A site made largely of β-strands poses a double chemical problem. Its exposed backbone amides and carbonyls need hydrogen-bond partners at the right spacing, while the neighboring side chains, a mix of greasy and polar groups, need a complementary surface. The target here, a DUF1735 domain-containing protein from Pedobacter antarcticus, presents such a site to a 65-residue minibinder. None of these binders has been made or assayed, so all structures and binding effects are predictions.

Target sequence: MKKMYLSSFVIAIAFTLCSINSKAQQTATSGPVALTISIEDAISITLGGTPAVLFEYNSAASFNSSPNVPKVNHFTVVSNRAYTLGVNADAPFTPATGTSVVPLSTVQISVTAARPAVTGTTTVALDQTLAQLVATAPASTGTEFDINYNIPTSASQALITAAATDYTTNVLYTVTQL

Starting binder: DKKIIMLLAQIQLNPDGTATVKITGAYYKDGSDDWYEELLEEKKLKNEAEAHEYIKEQAEKYSKQ

This is the structural model for those sequences.
Amino acid sequence: MKKMYLSSFVIAIAFTLCSINSKAQQTATSGPVALTISIEDAISITLGGTPAVLFEYNSAASFNSSPNVPKVNHFTVVSNRAYTLGVNADAPFTPATGTSVVPLSTVQISVTAARPAVTGTTTVALDQTLAQLVATAPASTGTEFDINYNIPTSASQALITAAATDYTTNVLYTVTQL
Amino acid sequence: DKKIIMLLAQIQLNPDGTATVKITGAYYKDGSDDWYEELLEEKKLKNEAEAHEYIKEQAEKYSKQ
């Protein structure tokens, strides 16, 4: 009957099979692939700008003033938990010359703003003992803290009896996850 | 030489009750207004109380430069 419609049929099947394979429509299923999101407690504190703080008493009027040294975004805190913020000095004020004493409590420290906002801030006198500026700050992907350093008028007036030299200490900020 | 001008400390409280401390120092470059941070200490302590004692001890060490 038909000699060869088989050859044409075989060629058509071959093209169909090639067309199927040529689409690169490959679905490969691996065995189970473990996906783990591992979240650990994390906290960090980093400086946002020039860290040094300077108070200058260079005129008679300055000893009757209440100077402020504001630090906008003094530091930024990242924490995946609530945390505390504290401050202290690493040592008493060290005079560059002589042995005159200026108490650490001369300087007051406060949080003037935070972004995002935090509540429950406390103004503290500088001390070697850790003093709490914020009892509970919320978790955040970055809270910028604005800090103000202040010497009250009465403390400025008391500096009249201090020897004329530089008095230095290093301030330490501590953040602790809750 | 380099002179520390500020310290930053962080205490991470771990689920097992231990505490991980990092202490960072801030320094001036060559007496300019430029500054940089350097990780000074990283230590895992038995608990939070020991972490605070460790920070106090290190602060005293670095105050003597």
């Amino acid at each position: 009957m038909k000699k060869m419609y088989l050859s044409s049929f075989v060629i058509a099947i071959a093209f169909t099979l090639c067309s199927i394979n040529s689409k690169a429509q490959q679905t490969a299923t691996s065995g189970p692939v473990a996906l783990t999101i591992s979240i650990e407690d994390a906290i960090s504190i980093t400086l946002g700008g020039t860290p040094a703080v300077l108070f200058e008493y260079n005129s008679a009027a300055s000893f009757n003033s209440s100077p402020n040294v504001p630090k906008v975004n003094h530091f930024t805190v990242v924490s995946n938990r609530a945390y505390t913020l504290g401050v202290n000095a690493d040592a008493p004020f060290t005079p560059a010359t002589g042995t005159s004493v200026v108490p650490l409590s001369t300087v007051q420290i406060s949080v003037t703003a935070a972004r995002p906002a935090v509540t429950g801030t406390t103004t503290v006198a500088l001390d070697q003992t850790l003093a709490q500026l914020v009892a509970t700050a919320p978790a955040s992907t970055g809270t910028e803290f604005d800090i103000n350093y202040n010497i009250p008028t009465s403390a400025s007036q008391a500096l009249i009896t201090a020897a004329a030299t530089d008095y230095t200490t290093n301030v330490l900020y501590t953040v602790t996850q809750l | 030489d380099k002179k520390i001008i500020m310290l930053l400390a962080q205490i991470q409280l771990n689920p097992d009750g231990t505490a991980t401390v990092k202490i960072t120092g801030a320094y001036y470059k060559d007496g300019s207004d430029d500054w940089y941070e350097e990780l000074l200490e990283e230590k895992k302590l038995k608990n939070e109380a020991e972490a605070h004692e460790y920070i106090k001890e290190q602060a005293e060490k670095y105050s003597k430069q």

In the starting model, the binder's first strand pairs with a target strand: binder Leu7, Ala9 and Ile11 form backbone hydrogen bonds along target Val171, Tyr173, Val175 and Gln177. Binder Leu8 and Gln10 reach another target strand, which runs from Ile43 to Leu47. Binder Met6, Ala26 and Trp35 gather around target Pro51, and the binder's helix touches target Asp90 and Thr176. Each design below makes one substitution in the best design so far and is compared with it.

The first design carries I4L, early in the binder's first strand, where Ile4 only grazes target Asn170. It outperforms the starting binder in silico. Leu4 rests against Asn170, and binder Ile5 gains contact with target Ala52, although binder Met6 loses target Leu47. Moving the side chain's branch one carbon outward probably lets the same nonpolar bulk meet the target more closely. I4L is carried forward.

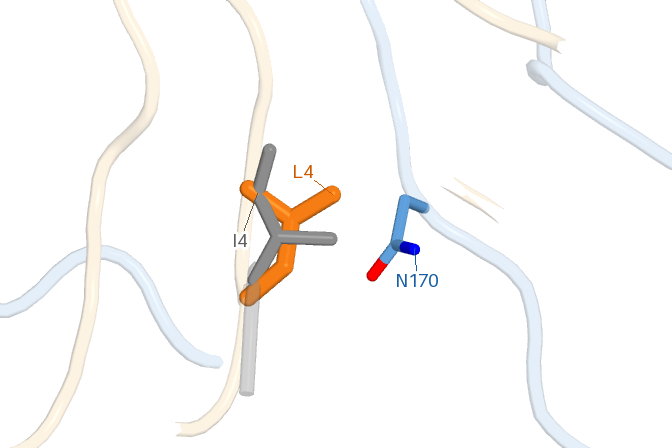
I4L beside target Asn170, with the old side chain in gray, the new one in orange and target residues in blue. These views use one predicted model apiece and draw its polar contacts as dashes; a bond that most other predictions lack is treated as absent in the text.

L4K puts a lysine in place of the leucine lying against target Asn170. The predicted effect is negative, so Leu4 stays. Lys4 keeps the Asn170 contact and even forms a salt bridge with target Asp90. Charged groups must shed some water to pair up, and this bridge may not repay that cost plus the loss of leucine's branched surface.

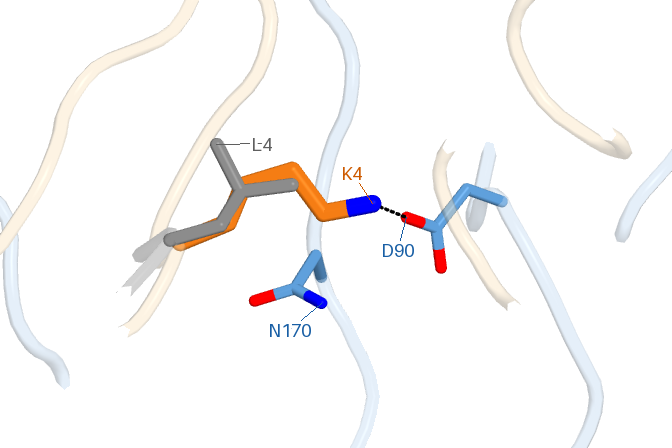
L4K with target Asp90 and Asn170.

Farther along the first strand, L8F replaces a leucine that sits against target Ile45, Thr46 and Leu47. This design underperforms in silico and is dropped. Phe8 keeps Ile45 and Leu47 and reaches target Phe75 and Tyr173, but gives up Thr46, while binder Glu48 loses target Thr176. The rigid ring may gain its new neighbors by shifting how the binder sits.

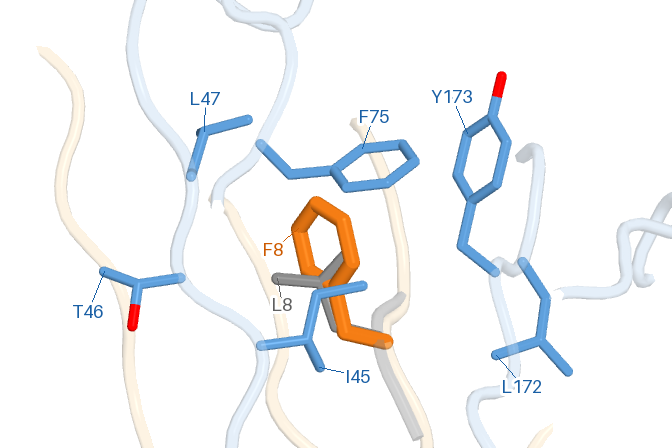
L8F among target Ile45, Thr46, Leu47, Phe75 and Tyr173.

A26W falls in the binder's second strand, where the alanine methyl touches target Pro51. Predicted binding is sharply reduced, and Ala26 is retained. The variant cannot be placed reliably on the target, so there are no new contacts to interpret. A reasonable guess is that an indole is far too large for the space beside the proline.

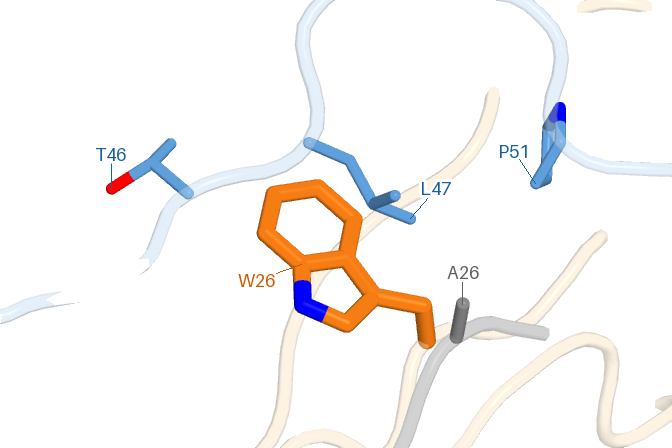
A26W near target Thr46, Leu47 and Pro51.

Back at binder position 4, L4N swaps the leucine touching target Asn170 for a polar residue of similar shape. The substitution is expected to hurt and is not kept. Asn4 hydrogen-bonds to Asn170 through both its backbone and its side chain. As with lysine, new polar interactions fail to compensate, which suggests that a well-fitted nonpolar surface is worth more here.

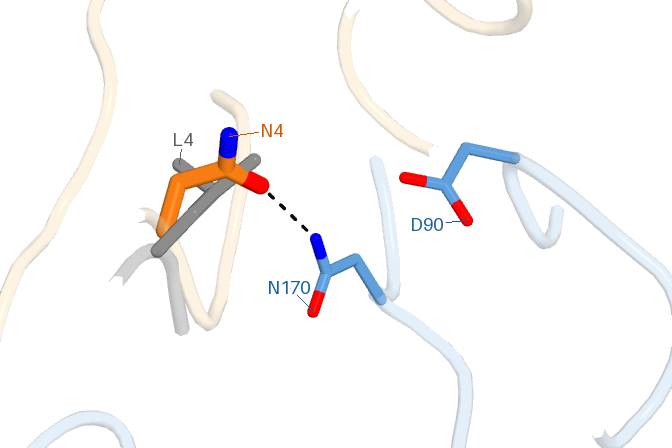
L4N alongside target Asp90 and Asn170.

M6L changes a first-strand methionine in contact with target Pro51, His74 and Tyr173. It is predicted to weaken binding greatly, so Met6 remains. No dependable bound arrangement emerges. Methionine is slender and flexible, with a polarizable sulfur that suits ring-shaped neighbors, and the shorter, forked leucine may be unable to thread between them.

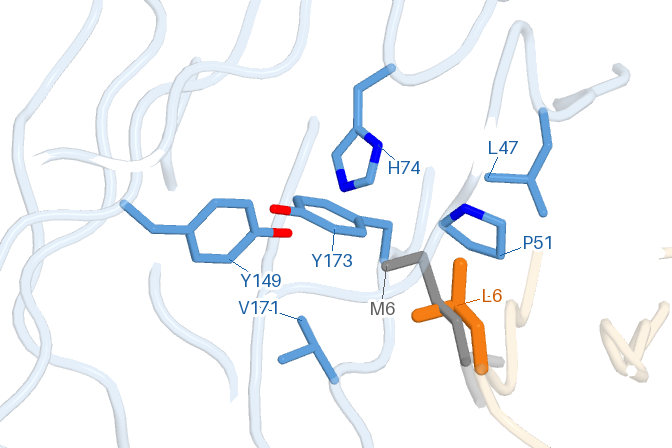
M6L laid onto the earlier design's pose, with target Leu47, Pro51, His74 and Tyr173.

In the binder's helix, E60A removes a glutamate that just brushes target Asp90. Predicted binding is essentially unchanged, and the substitution is not adopted. Ala60 makes no persistent contact with the target. Removing one of two neighboring acids can relieve repulsion, but these two probably meet too loosely for it to matter.

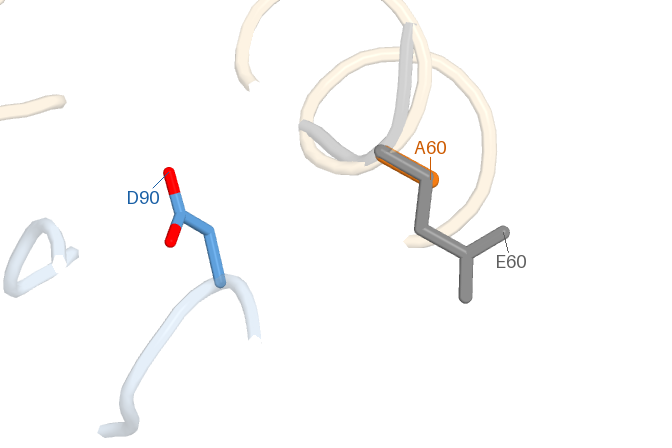
E60A near target Asp90.

L8M offers a flexible, unbranched chain where binder Leu8 meets target Ile45, Thr46 and Leu47. The design underperforms the best design so far in silico and is set aside. Met8 touches the same residues, and binder Met6 regains target Leu47, so the contacts do not explain the loss. Methionine may simply pay more to be held still.

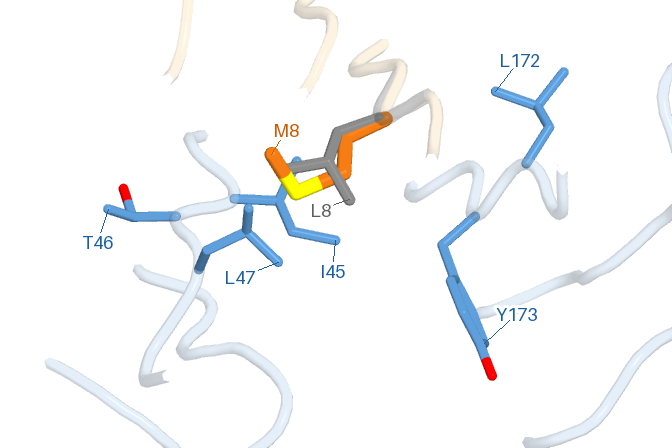
L8M with target Ile45, Thr46, Leu47, Leu172 and Tyr173.

A26S adds a hydroxyl to the binder methyl group resting on target Pro51. The predicted effect is strongly negative, and alanine stays. Ser26 only skims target Leu47 and Pro51. A hydroxyl is probably costly to bury between side chains that cannot hydrogen-bond with it. Taken with the tryptophan result, this suggests a position that needs to be both small and nonpolar.

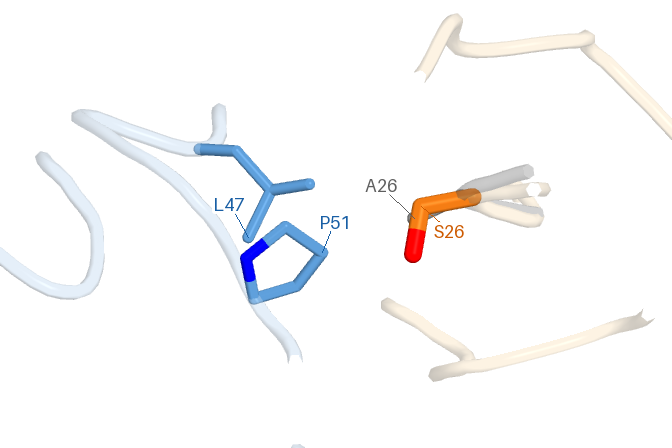
A26S beside target Leu47 and Pro51.

Y54W exchanges one aromatic residue for another in the binder's helix, where Tyr54 has no lasting contact with the target. The two designs perform about equally in silico, so Tyr54 is retained. Trp54 does not engage the target either, which probably accounts for the tie. Binder Ile5 loses its contact with target Ala52 at no evident cost.

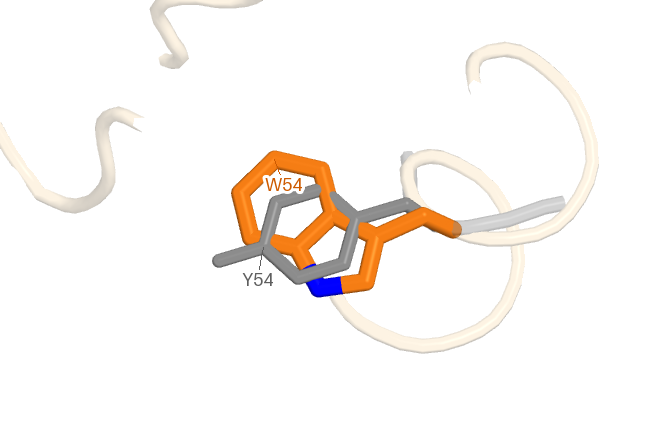
Y54W, with no target residue close enough to be drawn.

On the binder's third strand, W35L replaces a tryptophan that spans target Leu47, Gly49, Thr50 and Pro51. This is expected to hurt binding badly, and Trp35 is kept. The leucine variant has no trustworthy placement on the target. The broad, flat indole likely covers this stretch of strand and loop in a way that a smaller aliphatic group cannot.

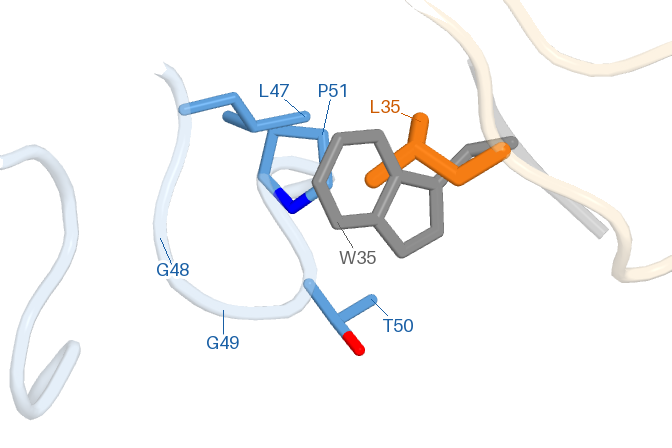
W35L with the target segment from Leu47 to Pro51.

L8I substitutes an isomer for the binder leucine lying against target Ile45, Thr46 and Leu47. Predicted binding is greatly reduced, so Leu8 stays. Ile8 holds Ile45 and Leu47 but loses Thr46. Elsewhere, binder Glu48 loses target Thr176 and binder Met6 regains target Leu47. Since the volume is the same, shape is the likely cause: branching next to the backbone may put bulk where this site cannot accommodate it.

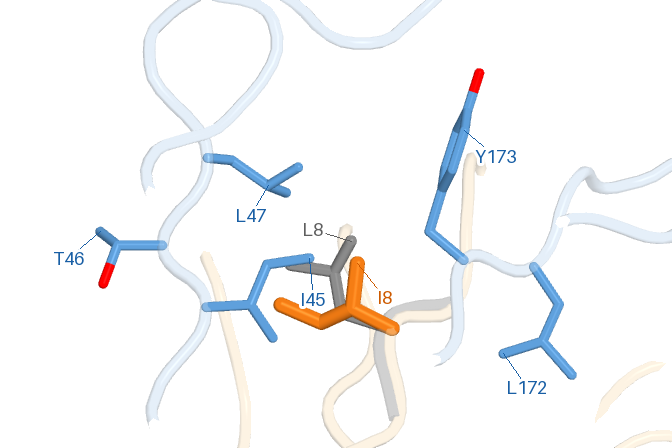
L8I among target Ile45, Thr46, Leu47, Leu172 and Tyr173.

Next door, L7Q alters a binder leucine whose backbone pairs with target Val171 and Tyr173 and whose side chain leans on target Leu172. The substitution is predicted to strengthen binding. Gln7 preserves all of these interactions and adds a hydrogen bond to target Asp90, while binder Met6 recovers target Leu47. Glutamine seems to suit this boundary, with its methylenes against the leucine and its amide reaching the acid. The best design so far is now I4L+L7Q.

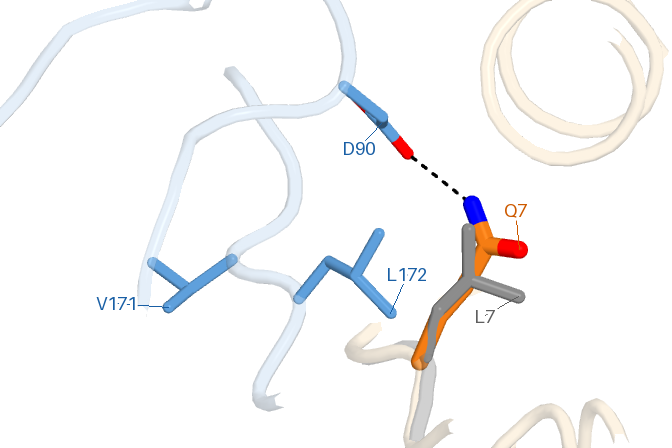
L7Q with target Asp90, Val171 and Leu172.

On that background, L8W puts an indole where binder Leu8 contacts target Ile45, Thr46 and Leu47. The design underperforms by a wide margin in silico and is discarded. Its position on the target is too uncertain for contacts to be assigned. Tryptophan plausibly overfills the space, disturbing the backbone pairing of the binder residues on either side.

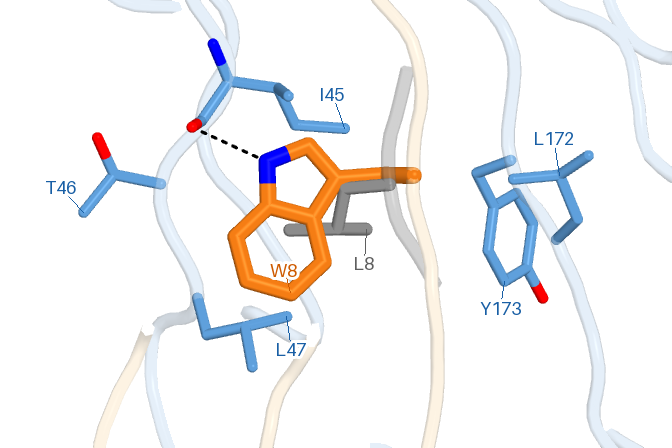
L8W near target Ile45, Thr46, Leu47, Leu172 and Tyr173.

L13P sits at the far end of the binder's first strand, where Leu13 touches target Gln177 and Leu178. The predicted effect is about neutral, and Leu13 remains. Pro13 keeps Gln177 and lets go of Leu178. Proline lacks a backbone NH and usually disrupts strands, but it may be tolerated here because it lies beyond the main paired stretch.

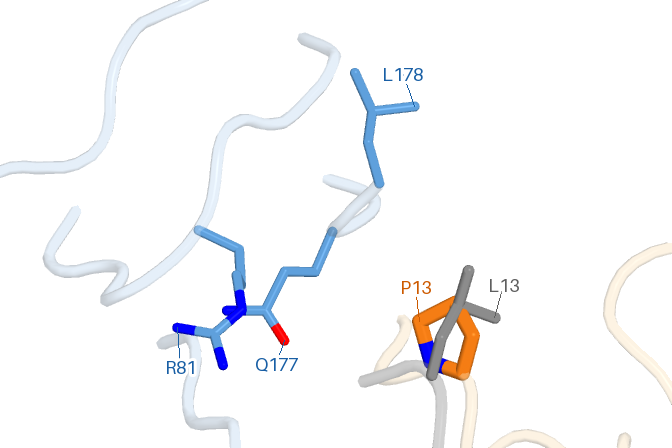
L13P beside target Arg81, Gln177 and Leu178.

With L8R, arginine takes over from the binder leucine set against target Ile45, Thr46 and Leu47. This is predicted to weaken binding severely, and it is not carried forward. The modelled complex is unreliable, so the reason can only be inferred. A long, charged side chain would probably lose its water among these mostly hydrophobic residues without finding a countercharge.

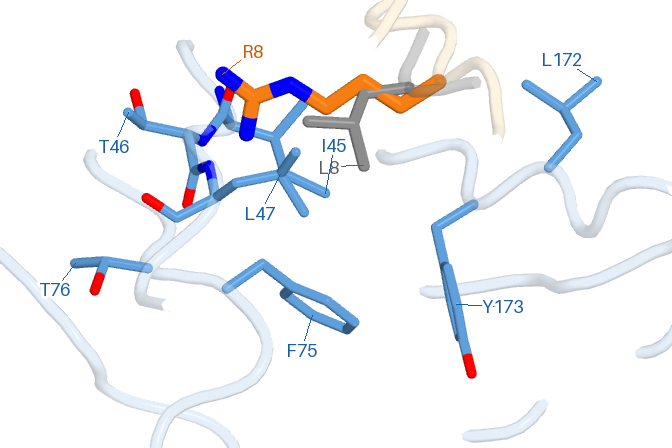
L8R laid onto the earlier design's pose, with target Ile45, Thr46, Leu47, Phe75 and Tyr173.

D34E lengthens an acidic side chain in a binder loop, where Asp34 makes no sustained contact with the target. Predicted binding is more or less unchanged, so Asp34 stays. Glu34 also finds no regular partner on the target. With the charge conserved, an extra methylene presumably changes little that the interface can sense.

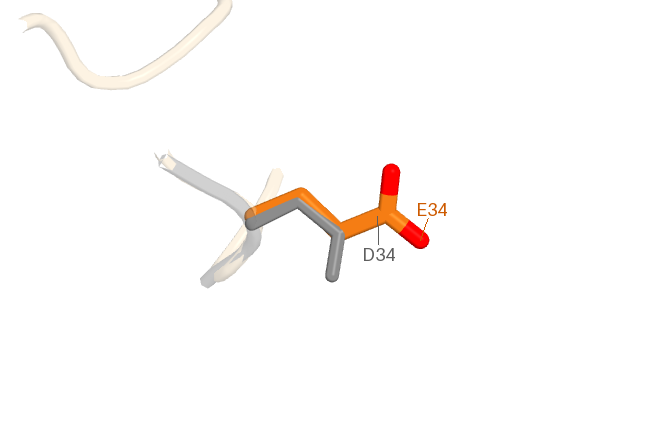
D34E, with no target residue near enough to show.

E42H replaces a glutamate in the binder's third strand that has no stable contact with the target. Predicted binding is improved, and the substitution is kept. His42 does not engage the target either, but the interface shifts elsewhere. Binder Gln12 moves its packing and its hydrogen bond from target Asp41 to Ala42, in both cases bonding to the backbone, and the backbone of binder Leu13 gains a hydrogen bond to target Gln177. An indirect effect through the binder's sheet or overall charge is possible, though the contacts do not establish a cause.

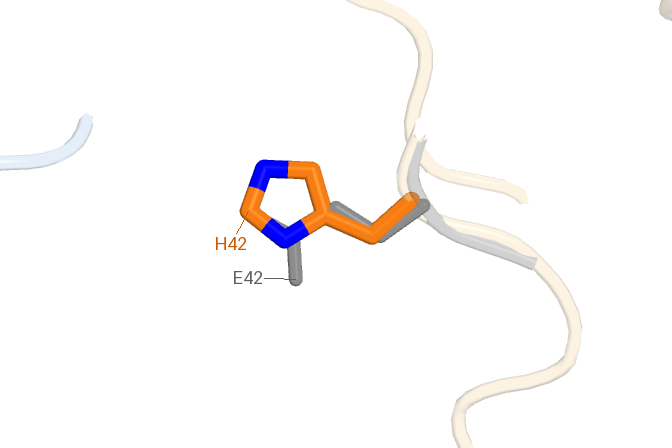
E42H, with no target residue within drawing range.

The best design overall is I4L+L7Q+E42H, which far outperforms the starting binder in silico and has a confidently predicted interface.

Its sequence: DKKLIMQLAQIQLNPDGTATVKITGAYYKDGSDDWYEELLEHKKLKNEAEAHEYIKEQAEKYSKQ

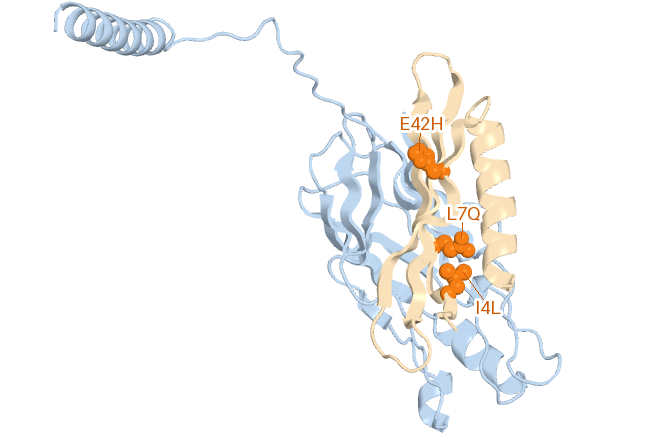
The whole final complex, with the target in pale blue, the binder in pale orange and the side chains that differ from the start as orange spheres.

For this target, the predictions favor a binder built around a paired strand. The backbones of binder residues 7, 9 and 11 bond along the target from Val171 to Gln177, while the side chain of binder Gln10 bonds to the backbone of target Ile43 and Ile45. Beside that pairing, they favor a closely fitted nonpolar cluster on the binder: flexible Met6 among target Leu47, Pro51, His74 and Tyr173; Leu8 against target Ile45, Thr46, Leu47 and Tyr173; small Ala26 on target Pro51; and broad Trp35 over target Leu47 and the following loop.

Around that cluster, the models prefer leucine at binder position 4, against target Asn170, and glutamine at position 7, where it reaches target Asp90 without giving up Leu172. Histidine is favored over glutamate at binder position 42, apparently indirectly, while the substitutions tried at 13, 34, 54 and 60 make little predicted difference.

The predictions argue against trading the binder's Leu4 for lysine or asparagine, adding bulk or a hydroxyl at Ala26, shrinking Trp35, or putting a ring or a positive charge at position 8. Even the conservative-looking M6L, L8M and L8I are expected to hurt, so within the cluster the target appears to select for side-chain shape as well as hydrophobicity.